The target is a Crinkler effector protein N-terminal domain-containing protein from Gonapodya prolifera, possibly represented here by a single domain.

Target sequence: MAASTITLACLLLGENVPFEASIDPSSSVNTLKKVIKAELTPKLSEIAANDLKLWKVDVPYAARASITEDTLKEEGVMEPLKKISFYFPDQGSEEHIRVVVRRPQEEAS

Starting binder, a 75-residue minibinder: MSLLEQLFARIEERFERTRAEEERMVARSVRELRRAGKSEQDVEDYKIWRPRALRVKLRRVTEEEVAVYEARAAQ

Co-folded model of the target and the binder:
């Protein structure tokens, strides 16, 4: 059988241009974090992949401005050990943002 | 035609199809963004995104075809 991958349009919180991550849907959310870090090299080179937080969303590109810190709820955080197929059972729209990525928040200084 | 030659022919065919489909989707999507009143910056951000997305799609095509080739070669 041919290998299967899913391609997810992702958006780093605070940016305007999405990017894609391709991943085997049997892989974990932790693996997706590594794929995301790699796709954004060197932008996230100083950040451990597992320090990224990911949210499942389904937002058309045209509406991406609605994605802000205030709209991301803790119950929407993707759990690290869940499979991608748990969150994304099919390919879905290529023109929707499917994952929002947040850097670890910097404390004072 | 050898399995390797079939691999390259298959990849070339899929690349051409994938590029053509992307080009049509980009043209339609740009038109729809403008009709929805989105800014020219929104349109330019879209045009930055889609070539990156296309490269990811083409990488996926290559990986899929290589996997099929390897399965056939192992038989």
């Amino acid at each position: 059988m041919a290998a299967s991958t899913i391609t997810l349009a992702c958006l780093l919180l605070g940016e305007n241009v999405p990017f894609e991550a391709s991943i085997d849907p049997s892989s974990s959310v932790n693996t997706l974090k590594k794929v995301i870090k790699a796709e954004l090299t060197p932008k996230l080179s100083e950040i451990a992949a597992n320090d990224l937080k990911l949210w499942k969303v389904d937002v058309p590109y045209a509406a991406r401005a609605s994605i802000t810190e205030d709209t991301l709820k803790e119950e929407g955080v993707m759990e690290p050990l869940k499979k991608i197929s748990f969150y994304f059972p099919d390919q879905g729209s290529e023109e929707h943002i499917r994952v929002v990525v947040r850097r670890p928040q910097e404390e004072a200084s | 035609m050898s399995l390797l030659e079939q691999l390259f022919a298959r990849i070339e065919e899929r690349f051409e199809r994938t590029r053509a489909e992307e080009e049509r989707m980009v043209a339609r999507s740009v038109r729809e963004l403008r009709r929805a009143g989105k800014s020219e910056q929104d349109v330019e951000d879209y045009k930055i995104w889609r070539p990156r997305a296309l490269r990811v799609k083409l990488r996926r095509v290559t990986e899929e075809e290589v996997a099929v080739y390897e399965a056939r070669a192992a038989q």

The site on the target spanned a hydrophobic patch (Val17, Pro18, Tyr61, Ala62), strands carrying Thr7 and Glu20, and an acidic loop (Glu94, Glu95), with Glu39 and Arg64 offering further charges. The binder met it with two helices. All structures and binding effects described here were computed, not measured.

## Design 1: D45Q, R59Y

Binder Asp45 lay against target Val17 and paired with Arg64, while binder Arg59 paired with target Glu39. With D45Q and R59Y, predicted affinity fell far below that of the starting design. No reliable pose emerged, plausibly because two salt bridges disappeared together.

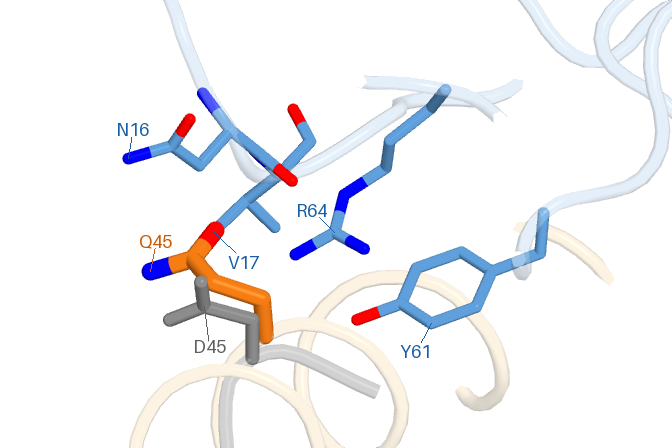
D45Q on the earlier pose near target Val17 and Arg64, with the old side chain gray, the new one orange and target residues blue. These views use one predicted model apiece and draw its polar contacts as dashes; the discussion ignores those that don't recur across predictions.

## Design 2: R35A, V68I

R35A and V68I changed two binder residues that had no steady contact with the target. The modelled interface improved, making this the best design so far, and both mutations were carried forward. Neither new residue engaged the target. Elsewhere, binder Arg28 gained a salt bridge to target Glu95, and binder Tyr46 stopped packing against that glutamate. These shifts do not clearly explain the gain.

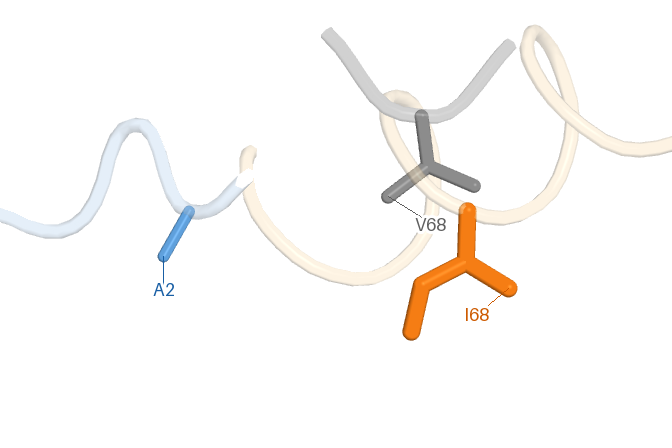
V68I with target Ala2.

## Design 3: R28Y, Y46L

R28Y replaced that newly paired arginine, and Y46L replaced a tyrosine that rested on target Tyr61 and hydrogen-bonded to Glu95. The calculation strongly disfavored the pair and could not place the binder with confidence. Losing two polar partners of target Glu95 may have been responsible.

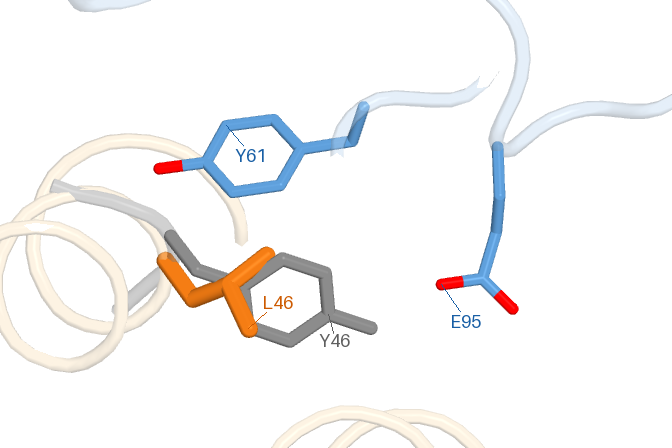
Y46L on the earlier pose, beside target Tyr61 and Glu95.

## Design 4: T18V, K38L, R60V

T18V, K38L and R60V made three positions hydrophobic. In the binder, Thr18 had no steady contact, Lys38 touched target Ala62 and hydrogen-bonded to its backbone, and Arg60 hydrogen-bonded to target Thr5, Thr7 and Gln91.

Predicted affinity rose, and all three mutations joined the best design so far. Binder Leu38 packed against target Ala62 and binder Val60 against target Thr5, while position 18 stayed out of contact. Exposed hydrogen bonds compete with water, so nonpolar packing may have served better, though no single mutation can be credited.

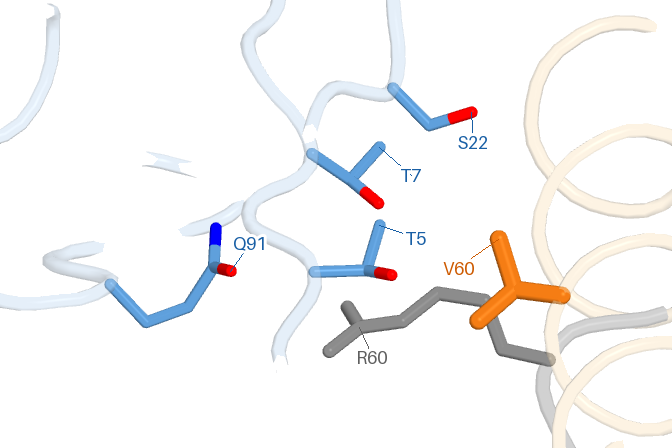
R60V with target Thr5, Thr7, Ser22 and Gln91.

## Design 5: L33M, D45F, Y46I

L33M altered a leucine touching target Tyr61 and Ala62, D45F the partner of target Arg64, and Y46I the ring on target Tyr61. The modelled interaction became much weaker, with no dependable pose. Added hydrophobicity apparently could not substitute for the original shapes and charge.

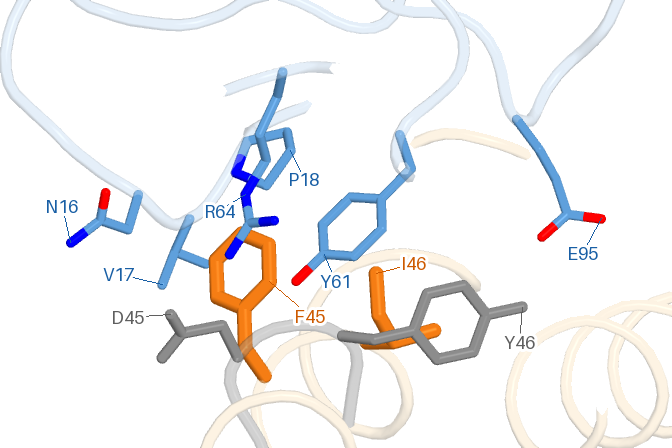
D45F and Y46I on the earlier pose, near target Val17, Tyr61 and Arg64.

## Design 6: A53K, R59H

A53K enlarged an alanine lying against target Glu20, and R59H replaced the partner of target Glu39. The modelled interface deteriorated sharply. Binder Lys53 still touched target Glu20, but the pose shifted and the Glu39 bridge vanished. Binder Met25 left the acidic loop, although binder Arg50 gained a bridge to target Glu95. Crowding, the lost charge pair or both could be the cause.

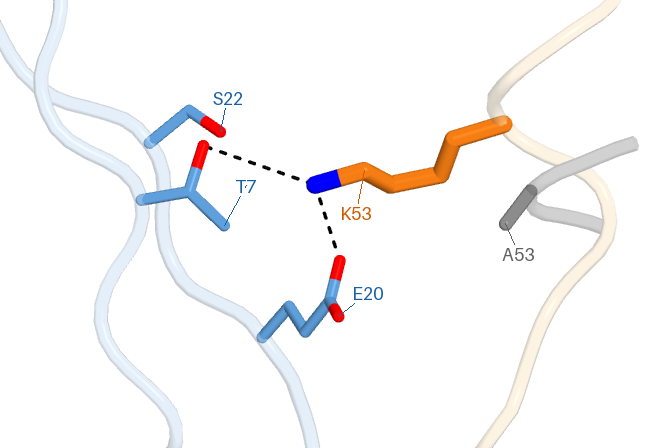
A53K near target Thr7, Glu20 and Ser22, with the old binder laid onto the new pose.

## Design 7: R28Y, L33F, W49L

R28Y changed a residue now only grazing target Glu95, and L33F one touching target Tyr61 and Ala62. W49L removed a tryptophan that contacted target Pro18, Tyr61 and Glu95 and hydrogen-bonded to Glu20. By the score, this design was far inferior, and its placement was uncertain. Leucine has neither the breadth nor the hydrogen-bond donor of an indole, which probably contributed.

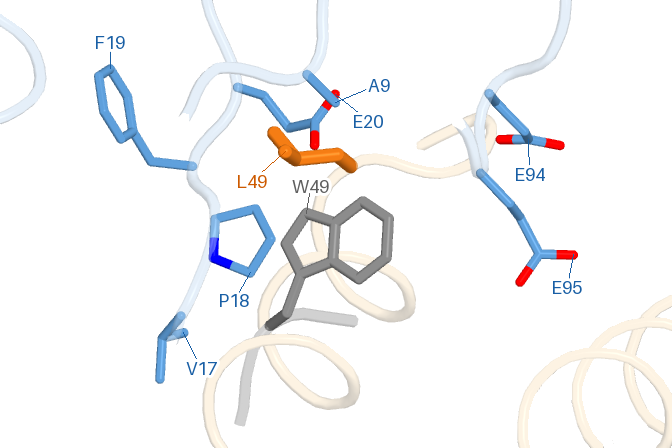
W49L on the earlier pose, among target Pro18, Glu20 and Glu95.

## Design 8: A53G, E64A

A53G trimmed the alanine against target Glu20, and E64A a glutamate that just brushed target Ala3. Predicted affinity fell steeply, and no convincing pose was found. Such small contacts explain little, but glycine may have destabilized the binder's second helix.

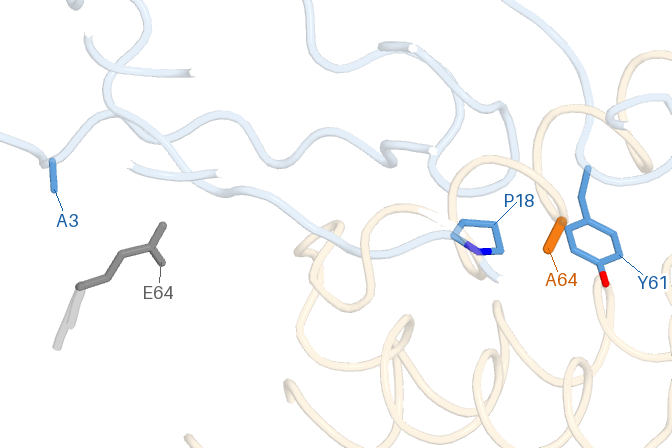
E64A on the earlier pose, with target Ala3, Pro18 and Tyr61.

## Design 9: M25E, A53G, R59K

M25E replaced a methionine lying across target Glu94 and Glu95, while A53G and R59K altered the contacts with target Glu20 and Glu39. The combination was heavily disfavored by the calculation.

In the binder, Glu25 and Lys59 made no steady contact, Gly53 hardly reached the target, and Ser29 and Trp49 lost hydrogen bonds. New contacts from binder Arg50 and Val56 did not compensate. The acidic loop probably repelled the glutamate, and lysine may have lacked arginine's reach.

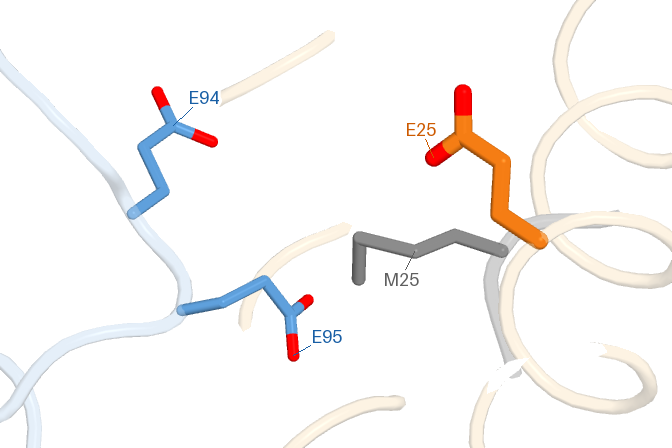
M25E with target Glu94 and Glu95.

## Design 10: D42V, R50T, R52I

D42V and R50T replaced residues salt-bridged to target Arg64 and Glu94, respectively, and R52I one that skimmed target Val17 and Pro18. The modelled interaction weakened greatly, leaving no trustworthy pose. The two missing charge pairs are a likely reason.

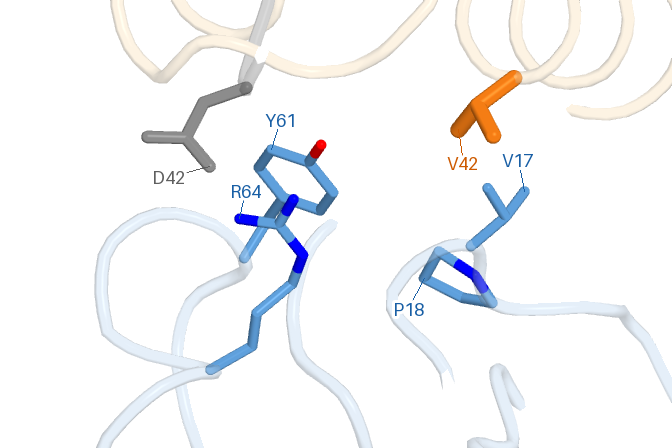
D42V on the earlier pose, near target Tyr61 and Arg64.

## Design 11: R28G, I48V, V56G

R28G, I48V and V56G shortened side chains that met target Glu95 (faintly), Val17 and Glu20, respectively. The result was far inferior by the score. Binder Val48 kept its contact, but neither glycine held one. At the acidic loop, binder Arg50 and Lys57 gained contacts while Met25 lost its own. Two glycines may have loosened the helices.

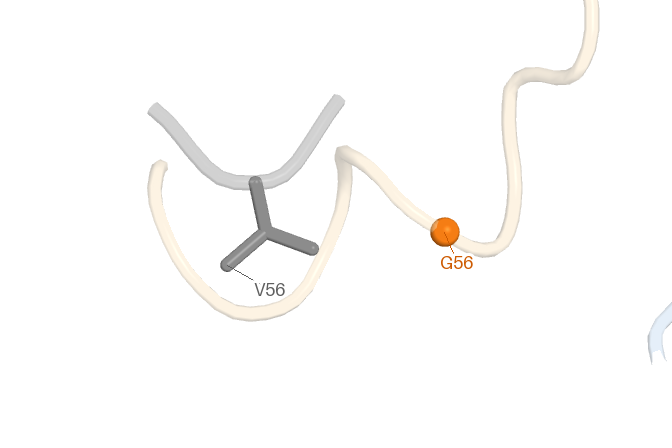
V56G, with the old binder laid onto the new pose and no target residue near enough to draw.

## Design 12: M25Q, D45K

M25Q made the residue on the acidic loop polar, and D45K reversed the charge facing target Arg64. A large fall in predicted affinity followed, without a reliable pose. Repulsion between the lysine and the target arginine is a plausible contributor.

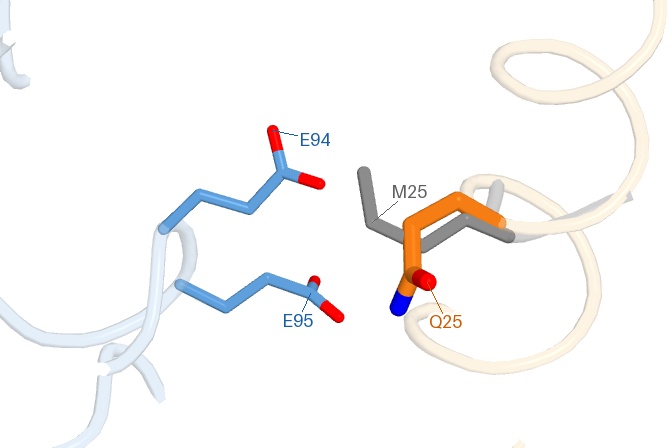
M25Q on the earlier pose, beside target Glu94 and Glu95.

## Design 13: D45T, Y46L, R59Y

D45T, Y46L and R59Y replaced partners of target Arg64, Tyr61 and Glu39, respectively. The modelled interface deteriorated badly, and the binder could not be placed confidently. Losing two salt bridges and an aromatic contact was presumably too much.

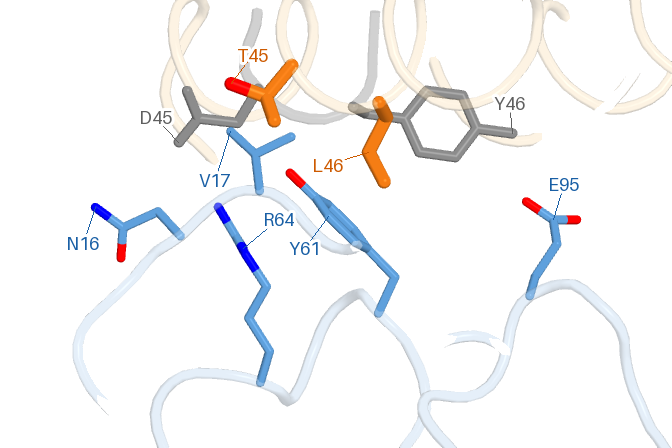
D45T and Y46L on the earlier pose, near target Tyr61, Arg64 and Glu95.

## Design 14: Y46K, V60E

Y46K and V60E put charges where the binder had packed against target Tyr61 and Thr5. The calculation disfavored this design by a wide margin and gave no secure pose. Charged groups are costly to strip of water and may have suited these contacts poorly.

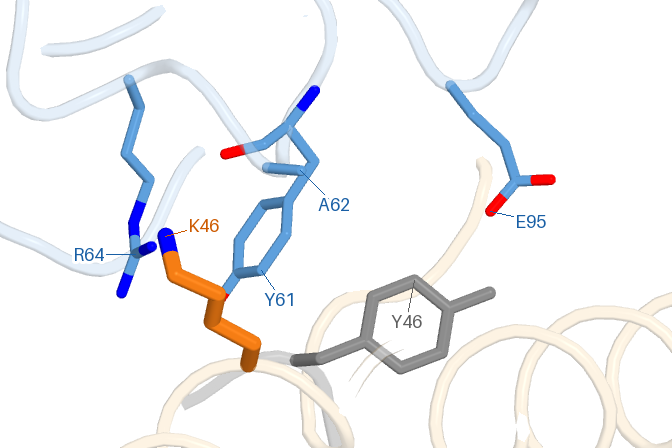
Y46K on the earlier pose, near target Tyr61, Arg64 and Glu95.

## Design 15: D45R, R50M, A53L

D45R and R50M changed the partners of target Arg64 and Glu94, and A53L added bulk against target Glu20. The modelled interaction grew far weaker, and the pose was unresolved. Charge repulsion, a lost bridge and crowding could each have played a part.

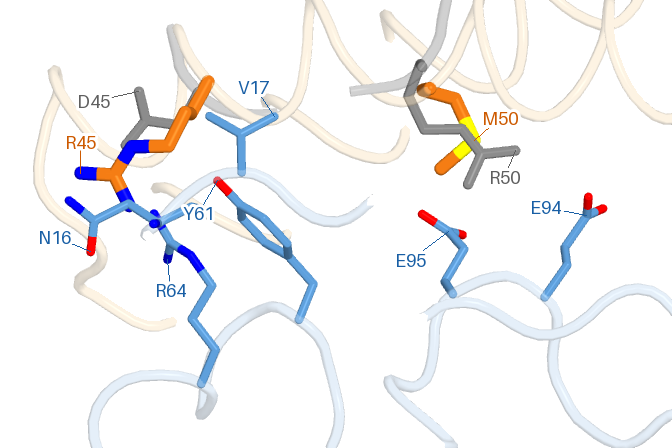
D45R and R50M on the earlier pose, with target Arg64, Glu94 and Glu95.

## Design 16: M25N, Y46F

M25N shortened the residue lying on the acidic loop, and Y46F removed the hydroxyl bonded to target Glu95. Predicted affinity fell, though less severely than in the other losses. Binder Asn25 had no steady contact, whereas binder Phe46 packed against target Tyr61 and Glu95 and kept its backbone hydrogen bond to Tyr61. Retaining the ring may have limited the damage.

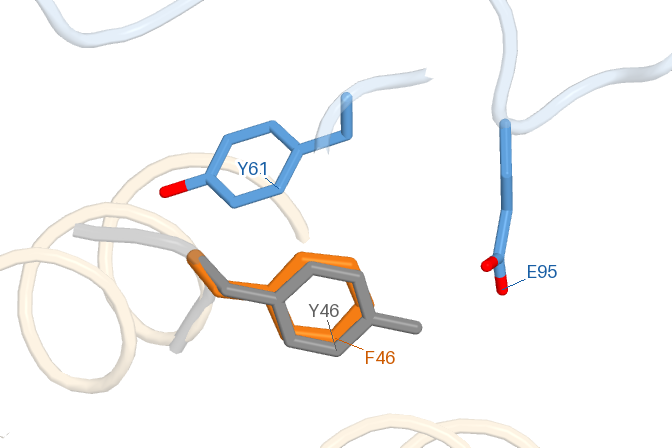
Y46F with target Tyr61 and Glu95.

## What this target wants

Design 4 was the best overall. It carried T18V, R35A, K38L, R60V and V68I, was far superior to the start by the score, and had a confidently predicted interface.

Final sequence: MSLLEQLFARIEERFERVRAEEERMVARSVRELRAAGLSEQDVEDYKIWRPRALRVKLRVVTEEEVAIYEARAAQ

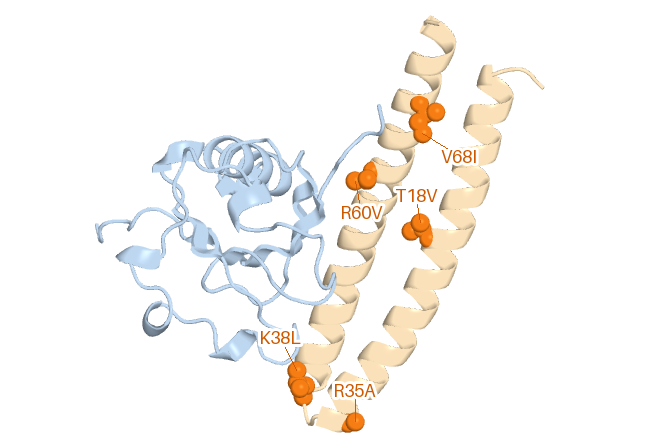
The final complex, with the target pale blue, the binder pale orange and the mutated side chains as orange spheres.

The predictions favor an aromatic center on the binder's second helix: Tyr46 and Trp49 pack against target Tyr61 and hydrogen-bond to target Glu95 and Glu20. Around it they favor complementary charges, with binder Asp42 and Asp45 facing target Arg64, binder Arg50 and Lys57 facing target Glu94, and binder Arg59 facing target Glu39. Nonpolar side chains suit binder positions 25, 33, 38, 48, 56 and 60, with a small alanine at 53.

The predictions argue against removing those salt bridges or rings, making position 25 polar, enlarging position 53 or putting glycine in the helices. Because mutations always came in groups, these preferences are inferences. The computed gains came from changes at or beyond the rim of the interface that left its central residues in place.